# Shaping a nanobody against a HypC-family chaperone

The starting design is a 122-residue nanobody that rests all three CDR loops and part of its framework against a bacterial hydrogenase formation chaperone of the HypC/HybG/HupF family. Every structure and change in binding described here is predicted, not measured.

Target sequence: MCLAIPGKIIETFDENGLKMGKIDYSGSVSKACLAYVPEADVGQYVIVHAGFAISVLDEEEAQKSLEAWDEITDKLREEGYEVENEPLSDKKKREQDQK

Starting nanobody: QVQLQESGGGLVQPGGSLRLSCAASGFTIDDYMMSWVRQAPGEGREWVSSILPNSDAAYYADSVKGRFTIARDNVKNTLYLLMDSLKSDDTAVYYCAKFDFTHDGTELTIYWGQGTQVTVSS

The two are predicted to dock like this:
Amino acid sequence: MCLAIPGKIIETFDENGLKMGKIDYSGSVSKACLAYVPEADVGQYVIVHAGFAISVLDEEEAQKSLEAWDEITDKLREEGYEVENEPLSDKKKREQDQK
Amino acid sequence: QVQLQESGGGLVQPGGSLRLSCAASGFTIDDYMMSWVRQAPGEGREWVSSILPNSDAAYYADSVKGRFTIARDNVKNTLYLLMDSLKSDDTAVYYCAKFDFTHDGTELTIYWGQGTQVTVSS
């Protein structure tokens, strides 16, 4: 399953004239470049790809995305998988989905 | 060692076109996010465009959308910025940049070129 988890902007700062942010993925924090979404600010949610924020979600969109993620993770836990809340990265093995 | 060398700048009239080049050495450009960033006289740096690693996905600042195109040539290990419909507001030094995020995403190192001057004036 390749569902992006929205991250919440918890801090913004400038680095060499570029807007940057620290993004919280339910406890896992990563840095991202916000240059493409300069209107984004602390408390808003973003979708990040390769360290680059590509979209800003409004609160309703973010909640729908988080709810979809919760449904998927609940289903996986019922099937005995361990589920971690973190951004996509090099990762622990993920077994092929069971039916 | 990482080196980035921009070229292709110059003096052009409004409405004109230029192609900027950024020759890279010390790394493979397809493996990293590559960007163009510009700095107008007396101003801070302004992000212009980025292209994602191992992808044709490209992003542009609103001020250049539809006029500028970022591209890479993996054979020549060279990044390009094709600029059309140039305006006086596009006058700036244009920098090529390598964005090097750590594996876990907690740190970013930006490697900058020396810059190439673009001047748009009648």

Numbering runs sequentially along each chain, without an antibody scheme. Nanobody M33 (CDR1), W47 (framework), S50 and Y59 (both CDR2) gather around the target's F52, a strand residue. Nearby, CDR2's L52 and P53 meet target H49 and A50. In CDR3, F99 lies against target L18 and C33, F101 against target K31 and G51, and L108 against target M20, while G105 shares a backbone hydrogen bond with target K31.

## What do H103E and D104H do in CDR3?

The pair is predicted to be neutral, so the starting design remains the parent sequence. H103 has no steady partner and D104 only grazes target S30. Their replacements merely brush target R94 and, for E103, K91. The pose shifts, and contacts gained elsewhere may offset those lost.

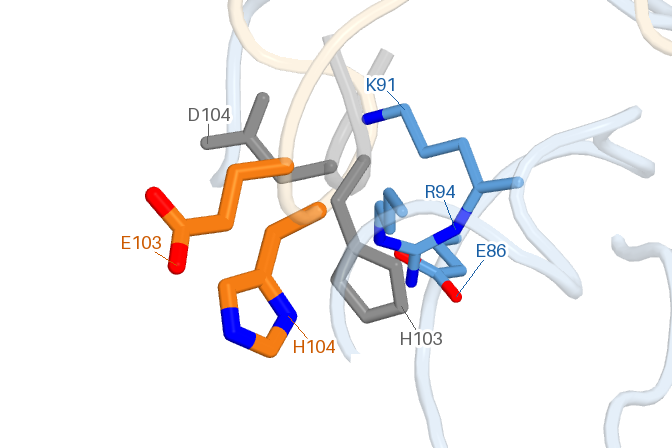
H103E and D104H near target E86, K91 and R94, with old side chains gray, new ones orange and target residues blue. The close-ups each come from a single predicted structure, whose polar contacts are dashed; the text follows the consensus of the predictions, so the two can differ.

## How does CDR2 respond to S50R and L52I?

The modelled interface deteriorates sharply. In the parent sequence, S50 touches target F52 and L52 touches target H49. The mutant cannot be placed reliably. A long, charged arginine may not fit where serine does, though the isoleucine could contribute.

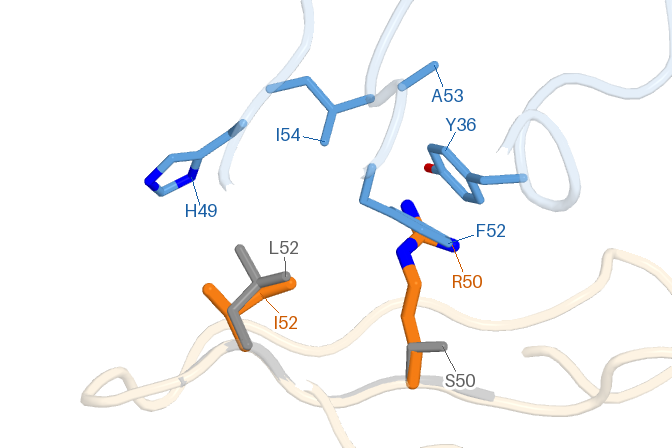
S50R and L52I beside target Y36, H49 and F52.

## What happens with Y59T?

This replacement is predicted to be deleterious. The CDR2 tyrosine spans target Y36, F52 and I54, a hydrophobic patch that threonine is probably too short to cover. The mutant has no dependable pose in which to check this.

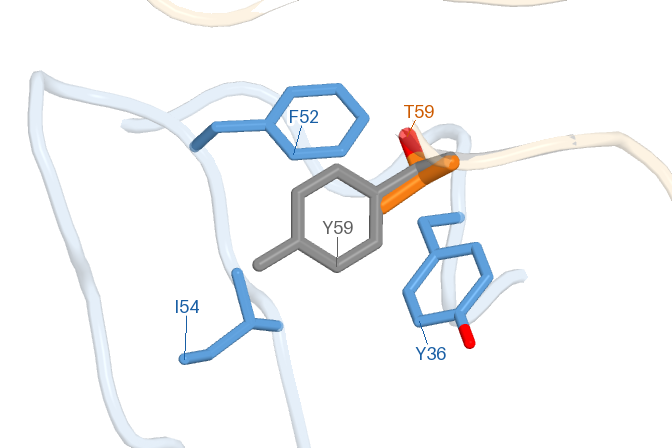
Y59T with target Y36, F52 and I54.

## What follows from M33R and F99K?

The modelled interface deteriorates, and the pose becomes uncertain. Methionine against target F52 and phenylalanine against target L18 and C33 both give way to positive charges. Burying charge on such a nonpolar surface is probably costly, although the two effects cannot be separated.

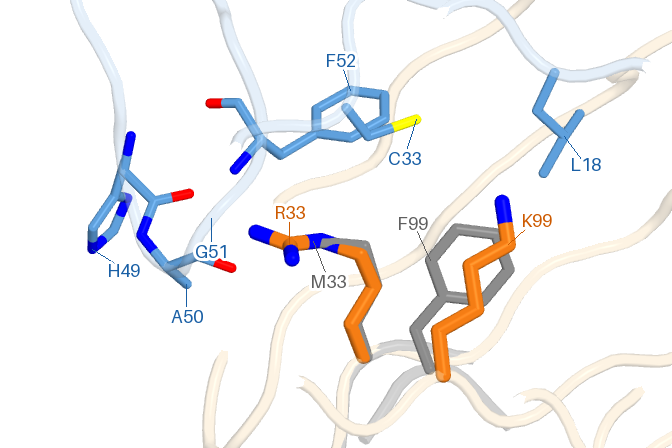
M33R and F99K near target L18, C33 and F52.

## How does Y59L compare?

Leucine is predicted to be neutral, and the parent sequence keeps its tyrosine. L59 still reaches target Y36 and F52 but loses I54. Elsewhere, nanobody F99 gains target F52, and L108 gains packing and a hydrogen bond with target K31. Leucine seems to preserve enough hydrophobic cover where threonine does not.

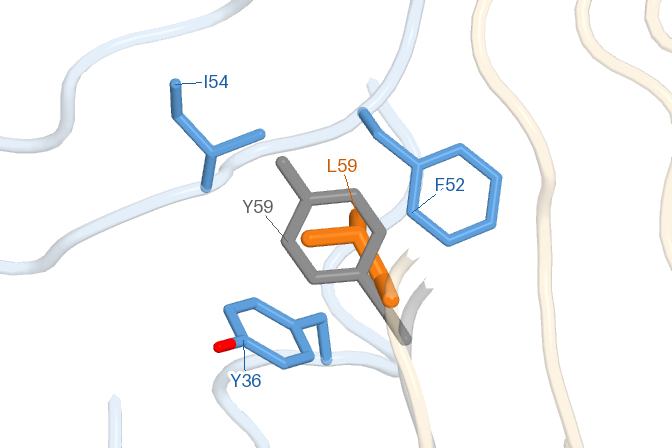
Y59L beside target Y36, F52 and I54.

## What about P53F with Y59I?

Together they are predicted to be deleterious, leaving no trustworthy pose. The original CDR2 proline rests on target A50, and the tyrosine on the patch around target F52. Phenylalanine adds bulk and removes proline's backbone constraint, while isoleucine branches closer to the backbone than leucine. Either could disturb the fit.

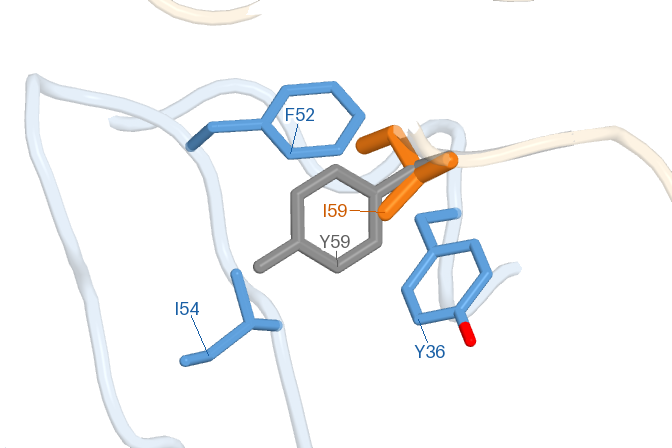
Y59I with target Y36, F52 and I54.

## What is the effect of T106Y and I110H?

The modelled interface deteriorates. In the parent sequence these CDR3 residues only skim the target, T106 at V29 and K31, and I110 at N16 and L18. Such light contacts do not explain the loss, and the mutant's placement is unclear.

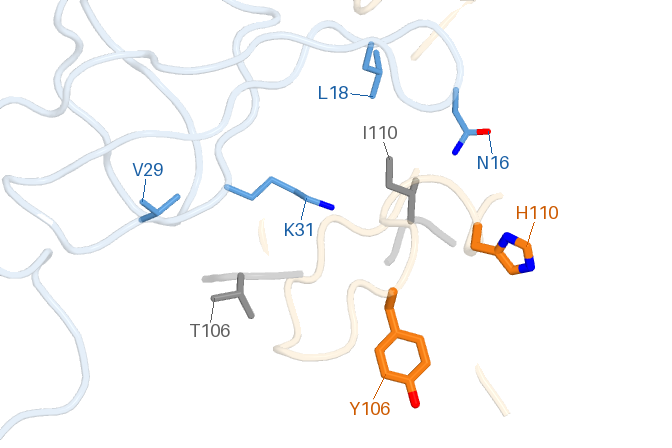
T106Y and I110H near target N16, L18, V29 and K31.

## How do S50K and E107G fare?

This mutant is predicted to be strongly deleterious and has no reliable pose. CDR3's E107 only grazes target K31, so suspicion falls on lysine, another long cation replacing the serine beside target F52. Glycine could also loosen CDR3.

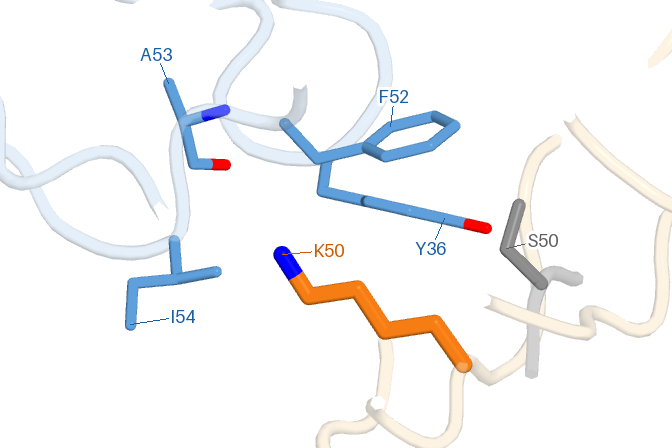
S50K among target Y36, F52, A53 and I54.

## Where do Y59K and F101M lead?

The modelled interface deteriorates, and the mutant's position on the target is uncertain. Two rings disappear at once, one from target Y36, F52 and I54, the other from target K31 and G51. Flexible chains may cover these surfaces less well, and lysine also brings charge to a hydrophobic patch.

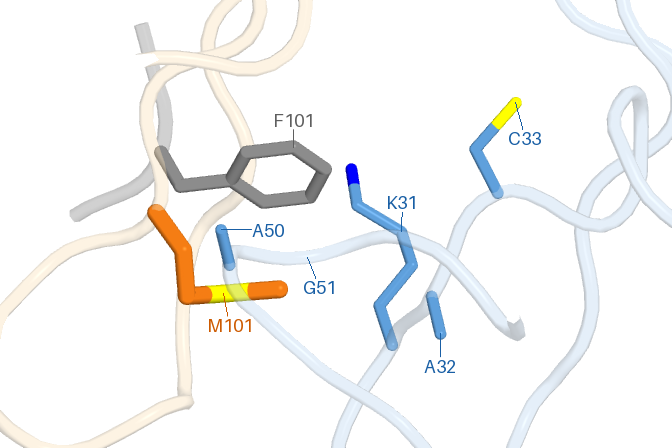
F101M near target K31, A50 and G51.

## What does S50R do alongside F101L?

The modelled interface deteriorates severely, with no clear placement. Leucine removes the CDR3 ring that meets target K31 and G51. Still, arginine in place of S50 has now accompanied a large loss with different partners, which suggests trouble next to target F52.

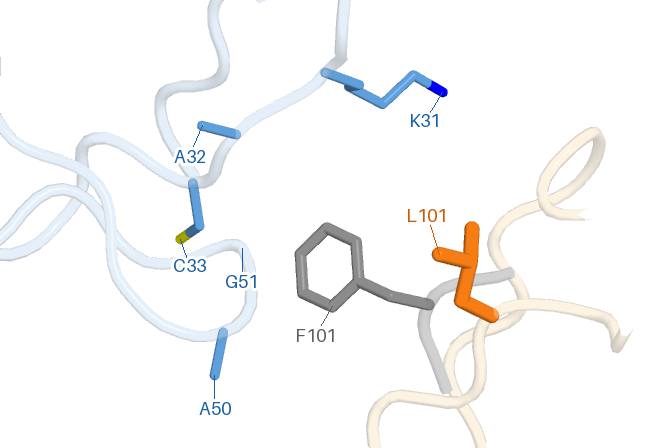
F101L beside target K31, C33, A50 and G51.

## What comes of Y59D and D104E?

The combination is predicted to be strongly deleterious and yields no convincing pose. D104E is a conservative replacement at a position that hardly reaches target S30. The likelier cause is Y59D, which trades the ring on target Y36, F52 and I54 for a short acid that prefers water.

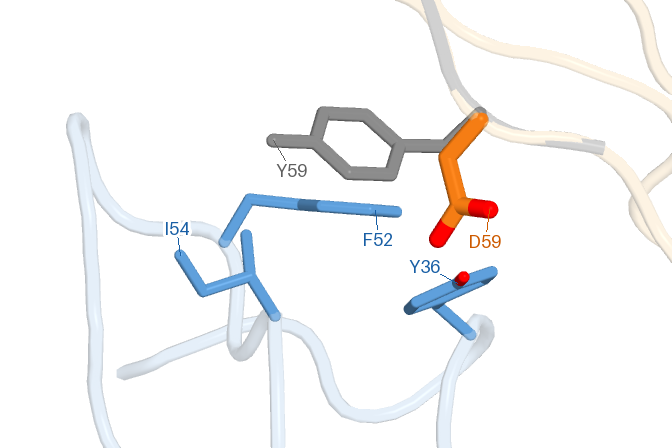
Y59D with target Y36, F52 and I54.

## How does CDR3 respond to F101W and D104P?

The modelled interface improves, and both replacements enter the parent sequence. Where F101 meets target K31 and G51, tryptophan lies on A50 and G51. These small loop residues may let a broad ring settle close to the backbone. P104 gives up aspartate's faint contact with target S30 and has no steady partner, but could stiffen CDR3.

The pose shifts too. Nanobody F99 trades target L18 for F52, L108 trades target M20 for A32, and framework W112 picks up target L18, while G105 loses its hydrogen bond to target K31. Neither replacement can be credited alone.

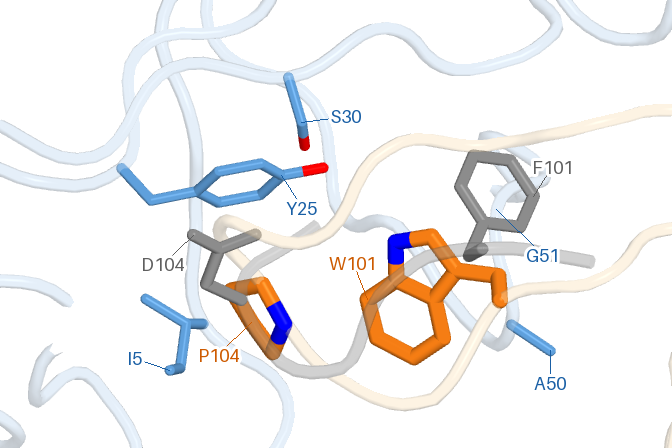
F101W and D104P near target Y25, S30, A50 and G51.

## What do L52Y and Y59W do in CDR2?

These replacements are predicted to be deleterious. Y52 keeps leucine's contact with target H49, and W59 still touches target Y36 and I54 but no longer F52. Nanobody E107 gains a contact with target K31. Losing part of the cluster around target F52 may matter more, though either larger side chain could fit poorly.

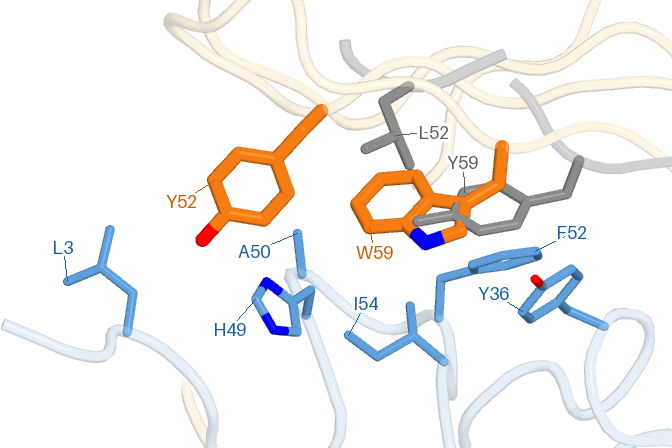
L52Y and Y59W beside target Y36, H49, F52 and I54.

## What about S50Y with W101R?

The modelled interface deteriorates steeply, and no pose can be trusted. Arginine replaces the ring lying on target A50 and G51, while tyrosine adds bulk where serine meets target F52. Every mutant that enlarges nanobody position 50 has suffered a large predicted loss, suggesting limited room, although each carries a second replacement.

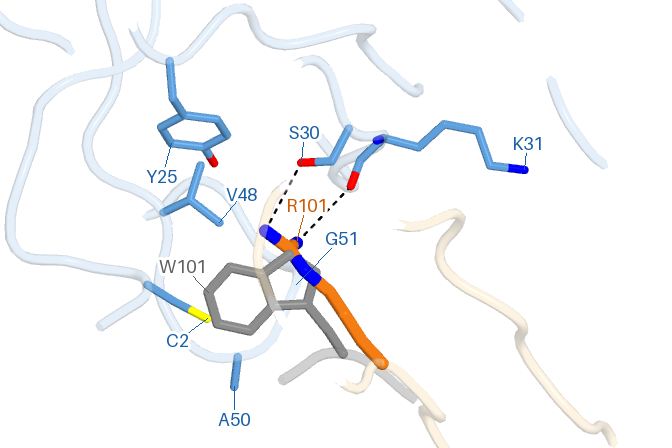
W101R among target Y25, S30, K31, A50 and G51.

## What happens with M33S in CDR1?

Serine is predicted to be beneficial and joins the parent sequence. Methionine at this stage touches target A50 and F52. Serine gives up F52 but stays against A50 and forms a hydrogen bond to its backbone. Meanwhile nanobody L52 reaches target F52, and W47 adds target L18. A short hydroxyl side chain seems to suit this loop, and may leave its neighbours room to close in.

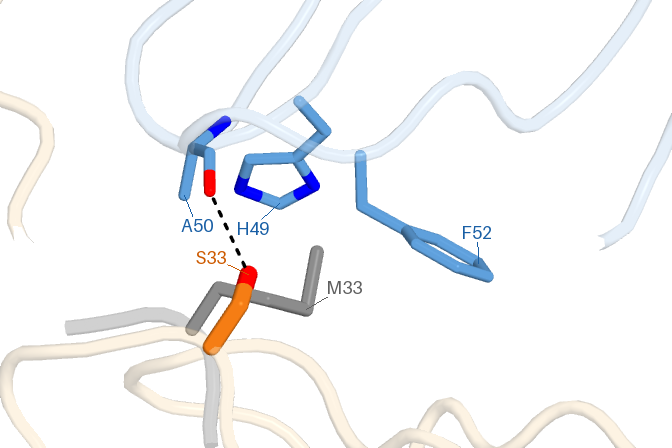
M33S beside target H49, A50 and F52.

## How does F99H fare?

With histidine here, the modelled interface deteriorates. The CDR3 phenylalanine touches target C33 and F52, whereas histidine keeps only C33. New contacts from nanobody L108 to target M20 and from I110 to target L18 do not make up the difference. The site appears to prefer a nonpolar ring, consistent with the earlier mutant containing F99K.

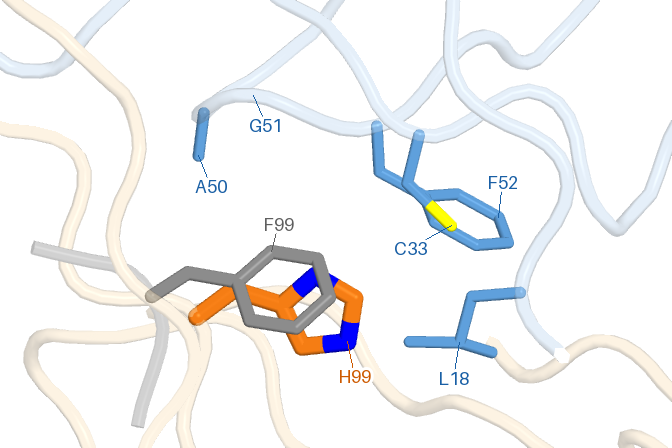
F99H near target L18, C33 and F52.

## What follows from P104R?

The modelled interface holds about level, so proline stays. In the current parent sequence P104 rests against target Y25, while arginine finds no lasting partner. Nanobody W101 gains target S89 and W47 loses target L18. Proline therefore seems dispensable here, hinting that tryptophan matters more in the pair that introduced it.

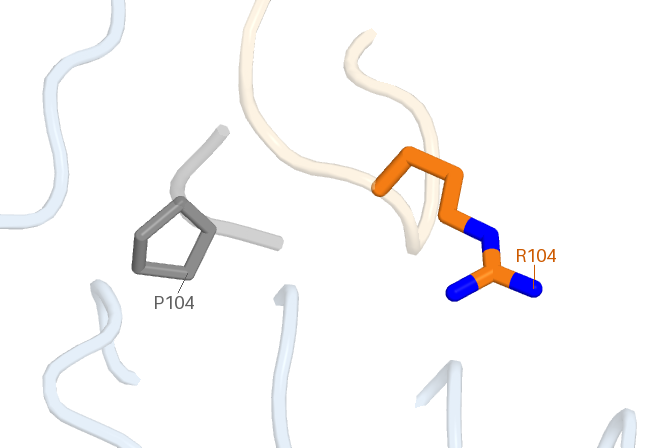
P104R, with no target residue close enough to be drawn.

## What is the effect of E107D and L108W?

The pair is predicted to be beneficial, and both are carried forward. L108 lies against target K31 and A32. Tryptophan spans target M20, K31 and G51, and makes backbone hydrogen bonds with K31. Nanobody F99 also gains target G51, and the backbone of G105 bonds to target S30.

D107 loses even glutamate's glancing contact with target K31. The larger ring, apparently holding CDR3 along the target strand, is thus the likelier contributor, but it is not tested alone.

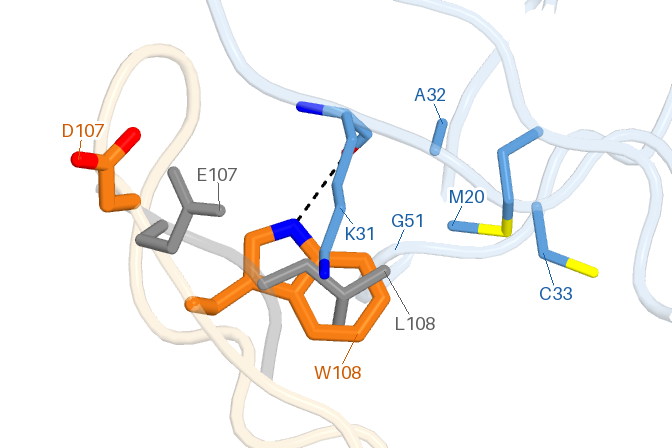
E107D and L108W with target M20, K31, A32 and G51.

## How does G105Y compare?

Tyrosine is predicted to be neutral, and the parent sequence keeps glycine. The backbone hydrogen bond to target S30 gives way to packing against target S28, apparently an even exchange.

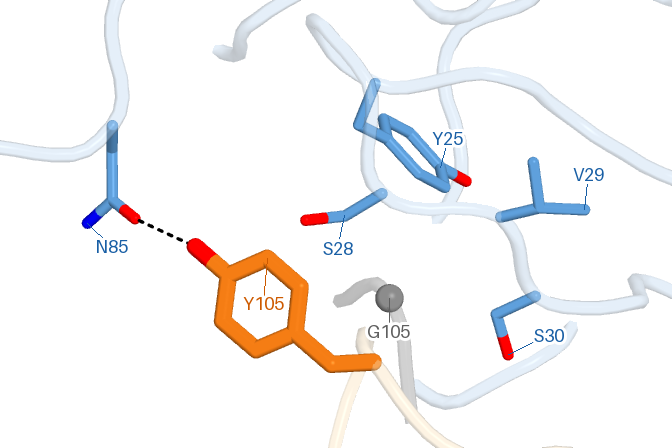
G105Y near target Y25, S28, V29 and S30.

## The design with M33S, F101W, D104P, E107D and L108W

The best design in the series carries these five replacements. Its modelled interface improves greatly on the starting one, though confidence in that interface is only moderate.

Final nanobody: QVQLQESGGGLVQPGGSLRLSCAASGFTIDDYSMSWVRQAPGEGREWVSSILPNSDAAYYADSVKGRFTIARDNVKNTLYLLMDSLKSDDTAVYYCAKFDWTHPGTDWTIYWGQGTQVTVSS

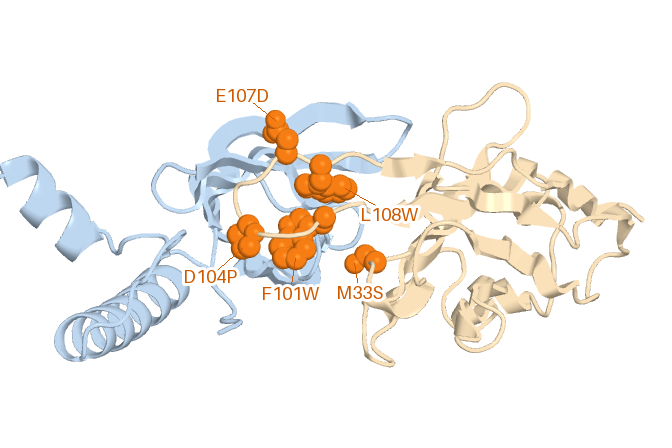
The whole final complex, with the target pale blue, the nanobody pale orange and side chains that differ from the start as orange spheres.

## What does this target want from a binder?

The predictions favor a largely hydrophobic cluster around target F52, built from nanobody W47, L52, Y59 and F99, with a small serine at position 50. Position 59 does well with tyrosine and tolerates leucine, while position 99 prefers phenylalanine to histidine.

At the target's A50 and G51 loop, they favor a serine at nanobody position 33 that can bond to the backbone, and a broad ring at 101. Tryptophan at 108 appears to suit target M20 and K31, combining packing with backbone hydrogen bonds. Nanobody positions 103 to 105 look more forgiving.

The predictions argue against bulk at nanobody position 50, short polar or charged residues at 59, and positive charge at 33, 99 or 101, though much of that evidence comes from paired replacements. Larger rings are not favored everywhere, since tyrosine at 52 together with tryptophan at 59 is predicted to weaken binding.